Interviewer: The target is the Arabidopsis thaliana BTB/POZ domain-containing protein At4g08455: MRCISCREEYLPRNAGTCKECYVEAGETEEELKREIDDLKAKVAFLRLSSSLDHGTSSTSRSFTDVVLIASEDNAGSPPIPAHKSVLVSRSPVFKAMLENEMEESLSGTIKISDVSYDALRTFVYYLYTAEACLDEQMACDLLVMSEKYQVKHLKSYCERFLVTKLSPDNSLMTYAFAHQHNAKHVLDAALSQIVENMDKLTKREEYMELVEKDPRLIVEIYEAYLSKQVNTAAGGTSTSKTS

The starting antibody Fv, with heavy (HC) and light (LC) chains each numbered sequentially, is: VH: EVQLVESGAEVKKPGSSVKVSCKASGRTFSNYTISWVRQAPGQGLEWMGNILPIFGKAHYAQKFQGRVTITADESTSTAYMELSSLRSEDTAVYYCAHSSIFYWKHGFDYWGQGTTVTVSS VL: QSALTQPASVSGSLGQSVTISCTGTSSDVGGHNYVSWYQQHPGKAPNLMIYDVSKRSGVSNRFSGSKSGNTASLTISGLQAEDEADYYCSSYTDSSKWVFGGGTKLTVL

Predicted structure:
């Protein structure tokens, strides 16, 4: 019997993998586990969550030099104190805003329209910790904010969450949403769902609404569908003989 | 936690129209749908129509076709429902109801507080 | 007019279980349609309890949904006084429109 991994002959055992390849895979796994533990320790060292752990105590010793305000909340939501250095290091948009002597740099106040207090607080917490507690609404809100402020790491985090929520029933609306907000990973995943369910989805009312909204999106869908049809049909074409 | 805030109560005469607003907290109006549901005193819930802001198109229940107009203004995250040719039977509480695009066929997860419209002569 | 049929009322004693039915057709309940359930206390907006046979985050495990054929069911176990309310079912139909059931008043004895 031959090992499927290294092609060496061995006595029959599990799944056609020889003992030497099985042991080597186990050693590689242990090396990767050690590397992951080391990286986790480095991340724990680098995280700034202790500087934001002011929910139980006064913030007077945090050395913050800027505040963010969610301006949609007419009730005067609490200002969110932050460090310019953190904002600048995580966001090219905040860097440009705070280094070019704009009103925000001079006043020490950044007013952010069209965002809830909870979304803004979660956004700032992510800039410090790389963590956010997501549901579908929060993920969408943070995705939009991450695009506006060019926080690529948060954008990817939100996109991975939203991809897990895709279904055929929501794929057309999600495709339009992802296109509007430049969410490429969500866009590609939604497109795949649409192509796989093309026969059902083209009969849906939201399909006609997508046609009316932006026919270019329909062209992209059909181009992807045609590309898949060509690839699945390749088995029927003549194959070059390998000698 | 999406909050939907509707406009205040209205008293209208028969034959007139009413326009109710519904402002959503979240900033990305295109990532959810807004439906309008009414409830006459002592009666059940009745779906009137919806709008899918990502597409900008409204849909109406057959009963209200021709009398109701549903619109959305993305710049203000506000949906509107206008009901014309009012009758006494239109006296009801008018709710706006939210559904995220990921669950838009599943149900309405957040509701406005309701707008009371009274039609009396 | 309501397209979904619910009993007008149901009752149960504290700690018991009750089931509220919602009957429609193959184009609104029996197909690939999702049936949702709402609780409404007097003077309040409806509150979503169940997405299809699943429950919304933060809703008590005492509430469960099921569906068989053209009938969906909401089961409330371990009845409590605050469960006394009106309950509505709803679905997104094959005609791309929403419908509600006529409502069921739950009385806790």
């Amino acid at each position: 019997m031959r090992c499927i991994s290294c092609r060496e002959e061995y006595l029959p055992r599990n799944a056609g993998t020889c003992k030497e390849c099985y042991v080597e895979a186990g050693e590689t796994e242990e090396e990767l586990k050690r590397e992951i533990d080391d990286l986790k320790a480095k991340v724990a060292f680098l995280r700034l969550s202790s500087s934001l752990d002011h929910g139980t105590s006064s913030t007077s010793r945090s050395f913050t030099d800027v505040v963010l305000i969610a301006s949609e909340d007419n009730a005067g939501s609490p200002p969110i104190p932050a460090h310019k250095s953190v904002l600048v290091s995580r966001s090219p948009v905040f860097k440009a805003m705070l280094e070019n002597e704009m009103e925000e740099s001079l006043s020490g106040t950044i007013k952010i329209s069209d965002v809830s207090y909870d979304a803004l607080r979660t956004f700032v917490y992510y800039l410090y910790t790389a963590e956010a507690c997501l549901d579908e609404q929060m993920a969408c809100d943070l995705l939009v904010m991450s695009e506006k402020y060019q926080v690529k790491h948060l954008k990817s985090y939100c996109e991975r969450f939203l991809v897990t929520k895709l279904s055929p029933d929501n794929s057309l609306m999600t495709y339009a949403f992802a296109h509007q907000h430049n969410a490429k990973h969500v866009l590609d995943a939604a497109l795949s769902q649409i192509v796989e369910n093309m026969d059902k989805l083209t009969k849906r009312e939201e399909y006609m609404e997508l046609v009316e909204k932006d026919p270019r999106l329909i062209v992209e869908i059909y181009e992807a569908y045609l590309s898949k049809q060509v690839n699945t049909a390749a088995g029927g074409t003549s194959t070059s003989k390998t000698s | 936690e999406v909050q939907l805030v509707e406009s205040g109560a209205e008293v209208k005469k028969p034959g007139s129209s009413v326009k109710v607003s519904c402002k959503a907290s979240g900033r990305t109006f295109s990532n959810y749908t807004i439906s309008w549901v009414r409830q006459a005193p002592g009666q059940g819930l009745e779906w009137m129509g919806n709008i899918l802001p990502i597409f900008g198109k409204a849909h109406y229940a057959q009963k209200f076709q021709g009398r109701v107009t549903i619109t959305a203004d993305e710049s203000t995250s506000t949906a509107y429902m206008e009901l014309s040719s009012l009758r006494s039977e239109d006296t009801a509480v008018y709710y706006c109801a939210h559904s995220s695009i990921f669950y838009w066929k599943h149900g309405f997860d957040y509701w406005g507080q309701g707008t009371t419209v009274t039609v009396s002569s | 007019q309501s397209a979904l049929t619910q009993p007008a009322s149901v009752s149960g004693s504290l700690g018991q279980s009750v089931t509220i039915s919602c009957t429609g057709t193959s184009s609104d309940v029996g197909g690939h349609n999702y049936v949702s359930w709402y609780q409404q206390h007097p003077g309040k907006a409806p509150n979503l309890m169940i997405y299809d046979v699943s429950k919304r985050s933060g809703v008590s495990n005492r509430f469960s949904g099921s569906k068989s054929g053209n009938t969906a069911s909401l089961t409330i176990s371990g009845l409590q006084a605050e469960d006394e309310a009106d309950y509505y079912c709803s679905s997104y139909t094959d005609s791309s429109k929403w419908v509600f059931g006529g409502g069921t008043k739950l009385t806790v004895l």

Designer: All structures and binding changes here come from computer predictions, not measurements.

Interviewer: What does HC K57→Q do?

Designer: Predicted affinity decreases sharply. HC K57 lies against target E209 and forms a salt bridge with E212; with glutamine, no reliable binding pose emerges. This acidic patch probably needs the positive charge.

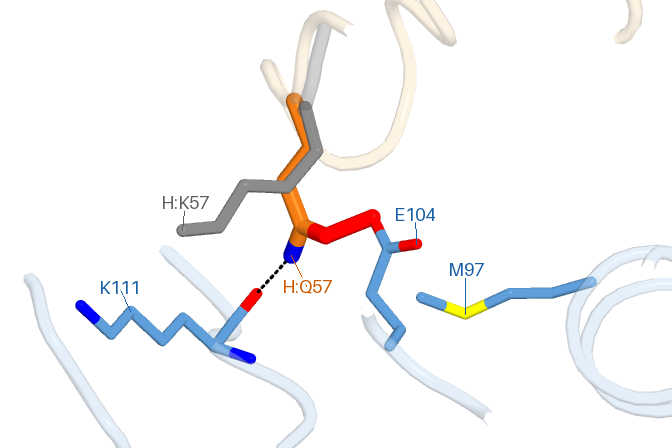
HC K57→Q near target M97, E104 and K111, with the old binder overlaid on the new pose (old side chain gray, new orange, target blue). Only one of the repeated predictions is pictured each time, with dashes for its possible hydrogen bonds; some don't hold up in repeat predictions, and the text doesn't count them.

Interviewer: And HC T28→A with LC Y34→D?

Designer: The pair is computed to be strongly unfavorable. HC T28 touches target V144 and LC Y34 hydrogen-bonds to target D169, but the new design cannot be placed with confidence. Aspartate might repel D169, though neither substitution is isolated.

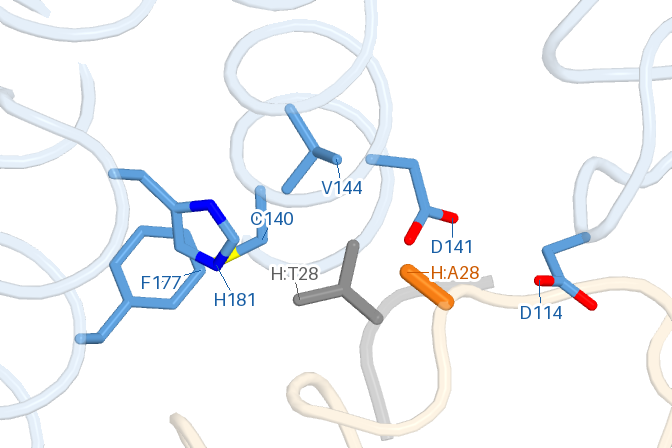
HC T28→A with target D141, V144 and H181.

Interviewer: What about HC F102→A?

Designer: The predicted effect is strongly negative. The phenylalanine nestles among target E136, C140, L162, K165 and T174. Alanine gives no dependable pose, presumably because a methyl group leaves that pocket empty.

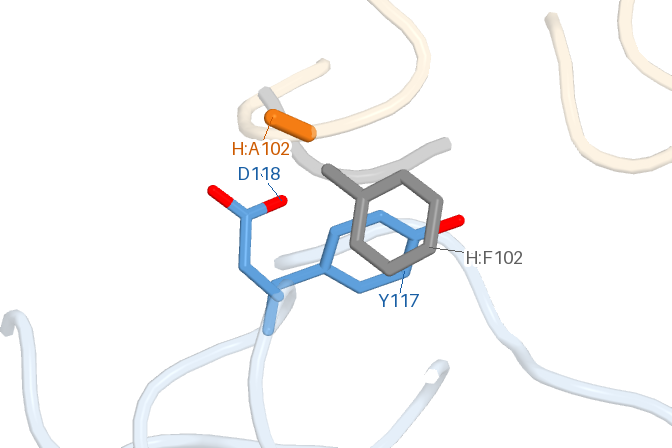
HC F102→A with target Y117 and D118, the old binder overlaid on the new pose.

Interviewer: How about HC F102→R with LC Y34→H?

Designer: Predicted affinity decreases, so the start remains the running best. HC R102 forms a salt bridge with target E136 and a hydrogen bond to T174, but loses L162 and K165 as the binder shifts. LC H34 drops the bond to target D169. The new polar contacts apparently cannot make up for these losses.

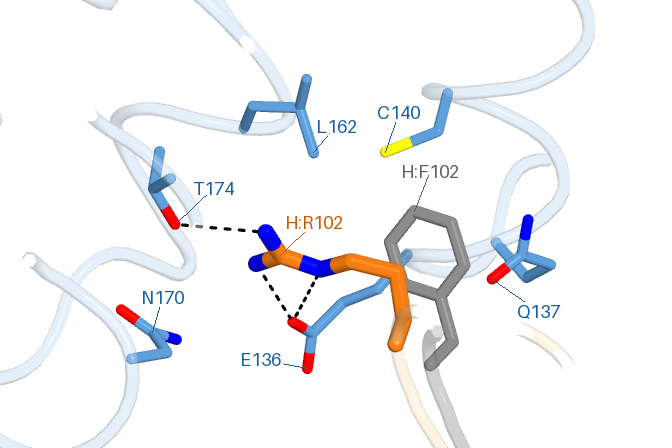
HC F102→R with target E136, Q137 and T174, the old binder overlaid on the new pose.

Interviewer: What comes of HC L52→I with HC F102→W?

Designer: Predicted affinity increases, making this the running best. HC I52 keeps leucine's contact with target M173. HC W102 retains the pocket contacts and the backbone hydrogen bond to target N170, and also reaches L166. The larger ring plausibly fills the pocket better, although the substitutions cannot be credited separately.

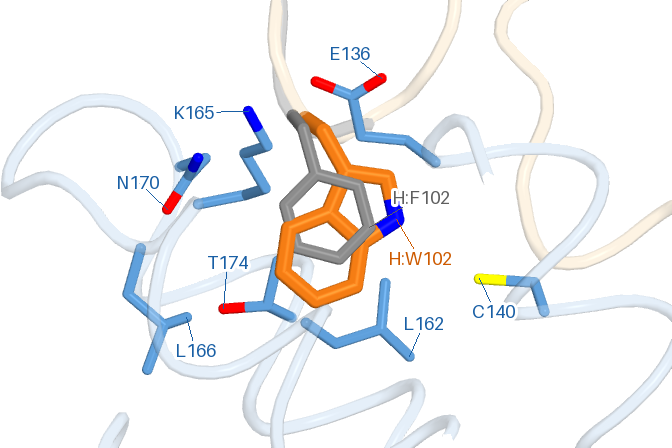
HC F102→W with target C140, L162, L166 and N170.

Interviewer: And HC T28→N with HC H59→K?

Designer: Predicted affinity is essentially unchanged, and neither is kept. HC N28 trades threonine's hydrogen bonding with target D141 for a bond to H181. HC K59 stays against target E205 but loses histidine's bond to E209. Gains and losses may cancel.

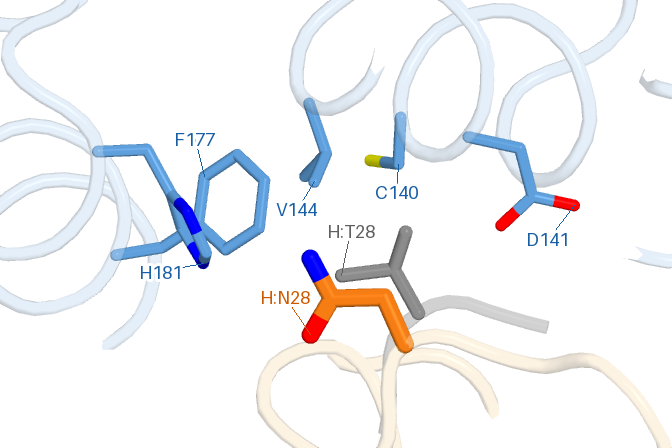
HC T28→N with target D141, V144 and H181.

Interviewer: What about HC S30→Q with HC H59→N?

Designer: This design is computed to be highly unfavorable. HC Q30 rests against target Q180, giving up serine's hydrogen bond to H181. HC N59 loses the bond to target E209 and only grazes E205. Losing these polar links may explain the drop.

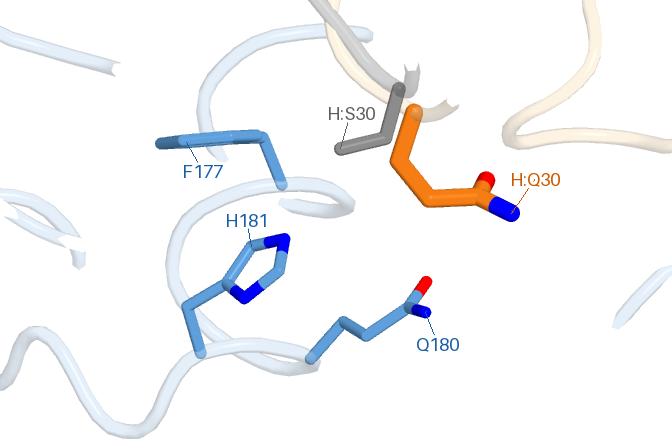
HC S30→Q with target F177, Q180 and H181.

Interviewer: How does HC W102→H fare?

Designer: It has a large negative predicted effect. Tryptophan reaches target L162 and L166, whereas histidine yields no trustworthy pose. A small, polar ring seems a poor match for this pocket.

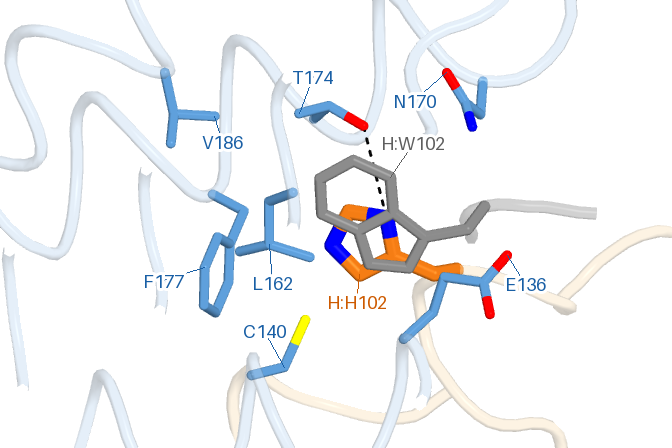
HC W102→H with target C140, L162, T174 and F177.

Interviewer: And HC H59→R with HC H98→R?

Designer: The pair is computed to be favorable and joins the running best. Where histidine hydrogen-bonds to target E209, HC R59 forms salt bridges with E205, E206 and E209. HC R98 preserves the bond to target Q137. Arginine's reach and broad charged tip likely suit the acidic cluster, but either substitution could contribute.

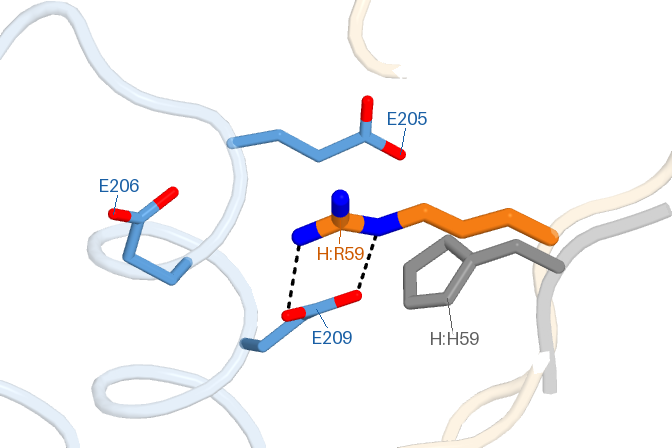
HC H59→R with target E205, E206 and E209.

Interviewer: What happens with HC R27→N and HC I101→L?

Designer: Predicted affinity decreases. HC N27 replaces the salt bridge to target D141 with a hydrogen bond to its backbone, and neighboring HC T28 loses its own backbone bond to D141. HC L101 touches target M173, T174 and F177, just as isoleucine does. The cost might lie in the altered loop contacts or in leucine's shape.

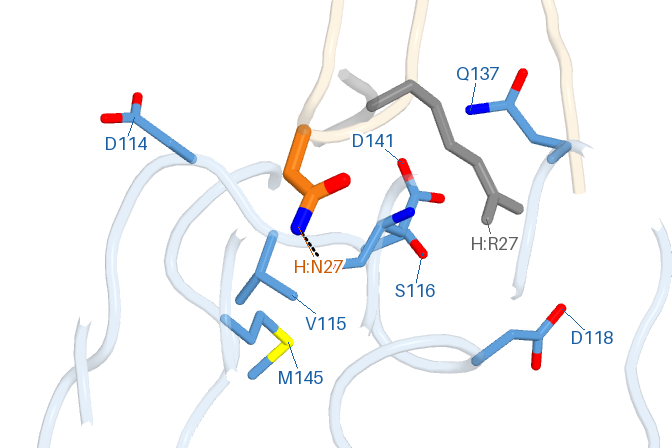
HC R27→N with target D114, V115, Q137 and D141.

Interviewer: How about HC N31→G with HC Y103→W?

Designer: The predicted effect is about neutral, so the running best stands. HC G31 gives up a hydrogen bond to target Q137 and contact with C140. HC W103 leans on target E136, whereas tyrosine only brushes K165, which may compensate.

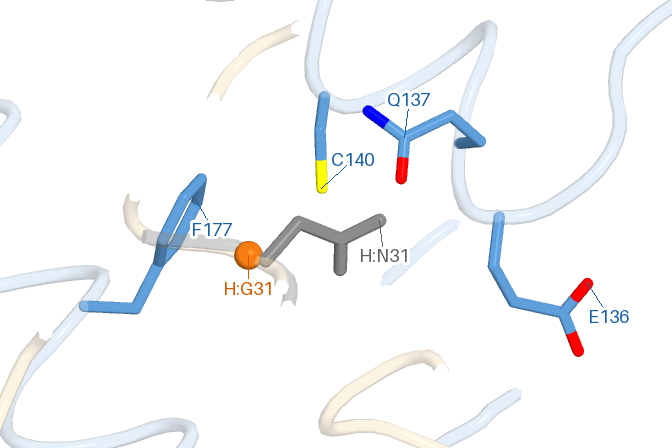
HC N31→G with target Q137, C140 and F177.

Interviewer: And HC I52→E with HC R59→H?

Designer: Predicted affinity decreases steeply, and the pose becomes uncertain. HC I52 covers target M173, and HC R59 pairs with the target's glutamate cluster. Earlier designs dock with HC H59, so I suspect the charge placed beside hydrophobic M173, on top of the lost salt bridges.

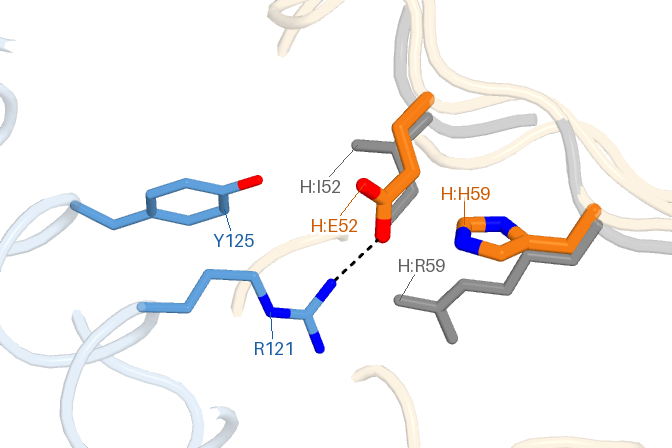
HC I52→E and HC R59→H with target R121 and Y125, the old binder overlaid on the new pose.

Interviewer: What about HC R27→G with HC N31→S?

Designer: The predicted effect is positive, and this becomes the running best. HC S31 loses the hydrogen bond to target Q137, keeps C140 and adds F177. HC G27 surrenders the salt bridge to target D141 and hardly meets the surface. The contacts do not readily explain the gain.

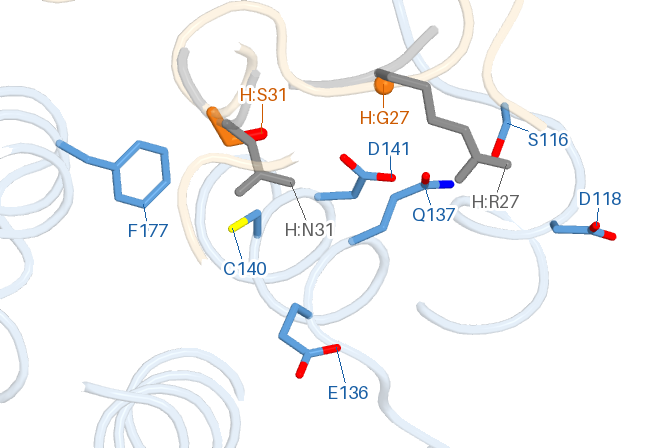
HC R27→G and HC N31→S with target Q137, C140, D141 and F177.

Interviewer: And HC W102→Y with HC K105→W?

Designer: Together they are computed to be very unfavorable. HC Y102 no longer reaches target L166 or F177. HC W105 touches target D169 and N170 and removes a positive charge near R204, but sacrifices lysine's salt bridge to D169. Poorer pocket filling, the missing charge pair or both could be responsible.

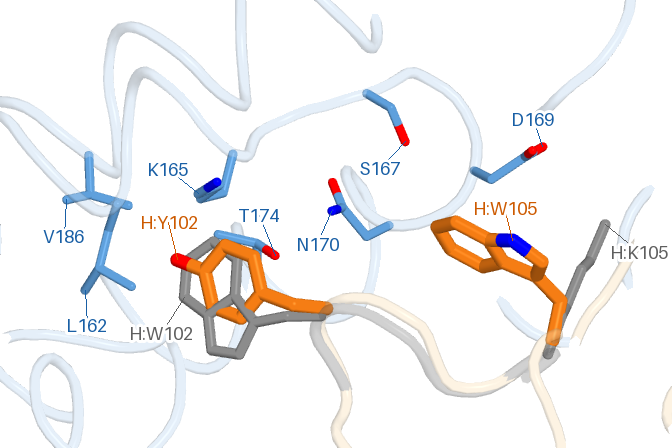
HC W102→Y and HC K105→W with target L162, D169, N170 and T174.

Interviewer: Which design is best overall?

Designer: The one carrying HC R27→G, N31→S, L52→I, H59→R, H98→R and F102→W. Its predicted affinity is far above the start's, and its interface is confidently modelled. Its sequence is: VH: EVQLVESGAEVKKPGSSVKVSCKASGGTFSSYTISWVRQAPGQGLEWMGNIIPIFGKARYAQKFQGRVTITADESTSTAYMELSSLRSEDTAVYYCARSSIWYWKHGFDYWGQGTTVTVSS VL: QSALTQPASVSGSLGQSVTISCTGTSSDVGGHNYVSWYQQHPGKAPNLMIYDVSKRSGVSNRFSGSKSGNTASLTISGLQAEDEADYYCSSYTDSSKWVFGGGTKLTVL

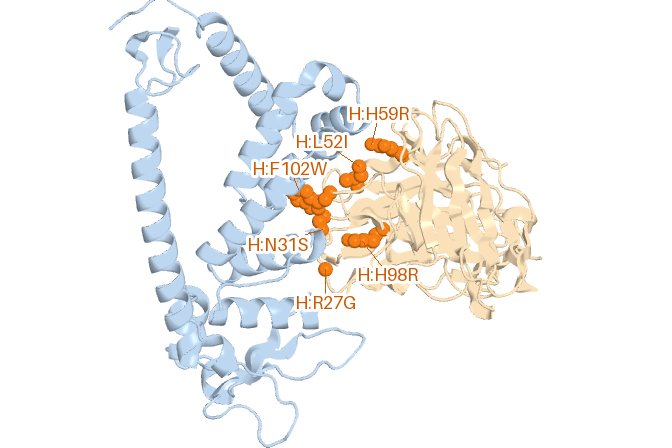
The whole final complex, with the target pale blue, the binder pale orange and side chains that differ from the start as orange spheres.

Interviewer: What does this target want from a binder?

Designer: The predictions favor a hydrophobic center flanked by positive charges, supplied by the heavy chain against the target's helices. The center takes a large aromatic residue, HC W102, in the pocket around target C140, L162 and L166. Nonpolar HC I52, I54, F55, I101 and W104 cover the surface around target M173, A176 and F177.

At the edges, HC K57, R59 and K105 pair with target E212, the E206/E209 patch and D169, respectively. Small polar HC T28 and S30 hydrogen-bond to target D141 and H181, HC R98 bonds to target Q137, and small residues are accommodated at HC 27 and 31.

The predictions argue against smaller or more polar residues at HC 102 and against neutralizing HC 57. With less certainty, since the evidence comes from paired substitutions, they also disfavor acids at HC 52 or LC 34, a longer side chain at HC 30 and removing the charge at HC 105.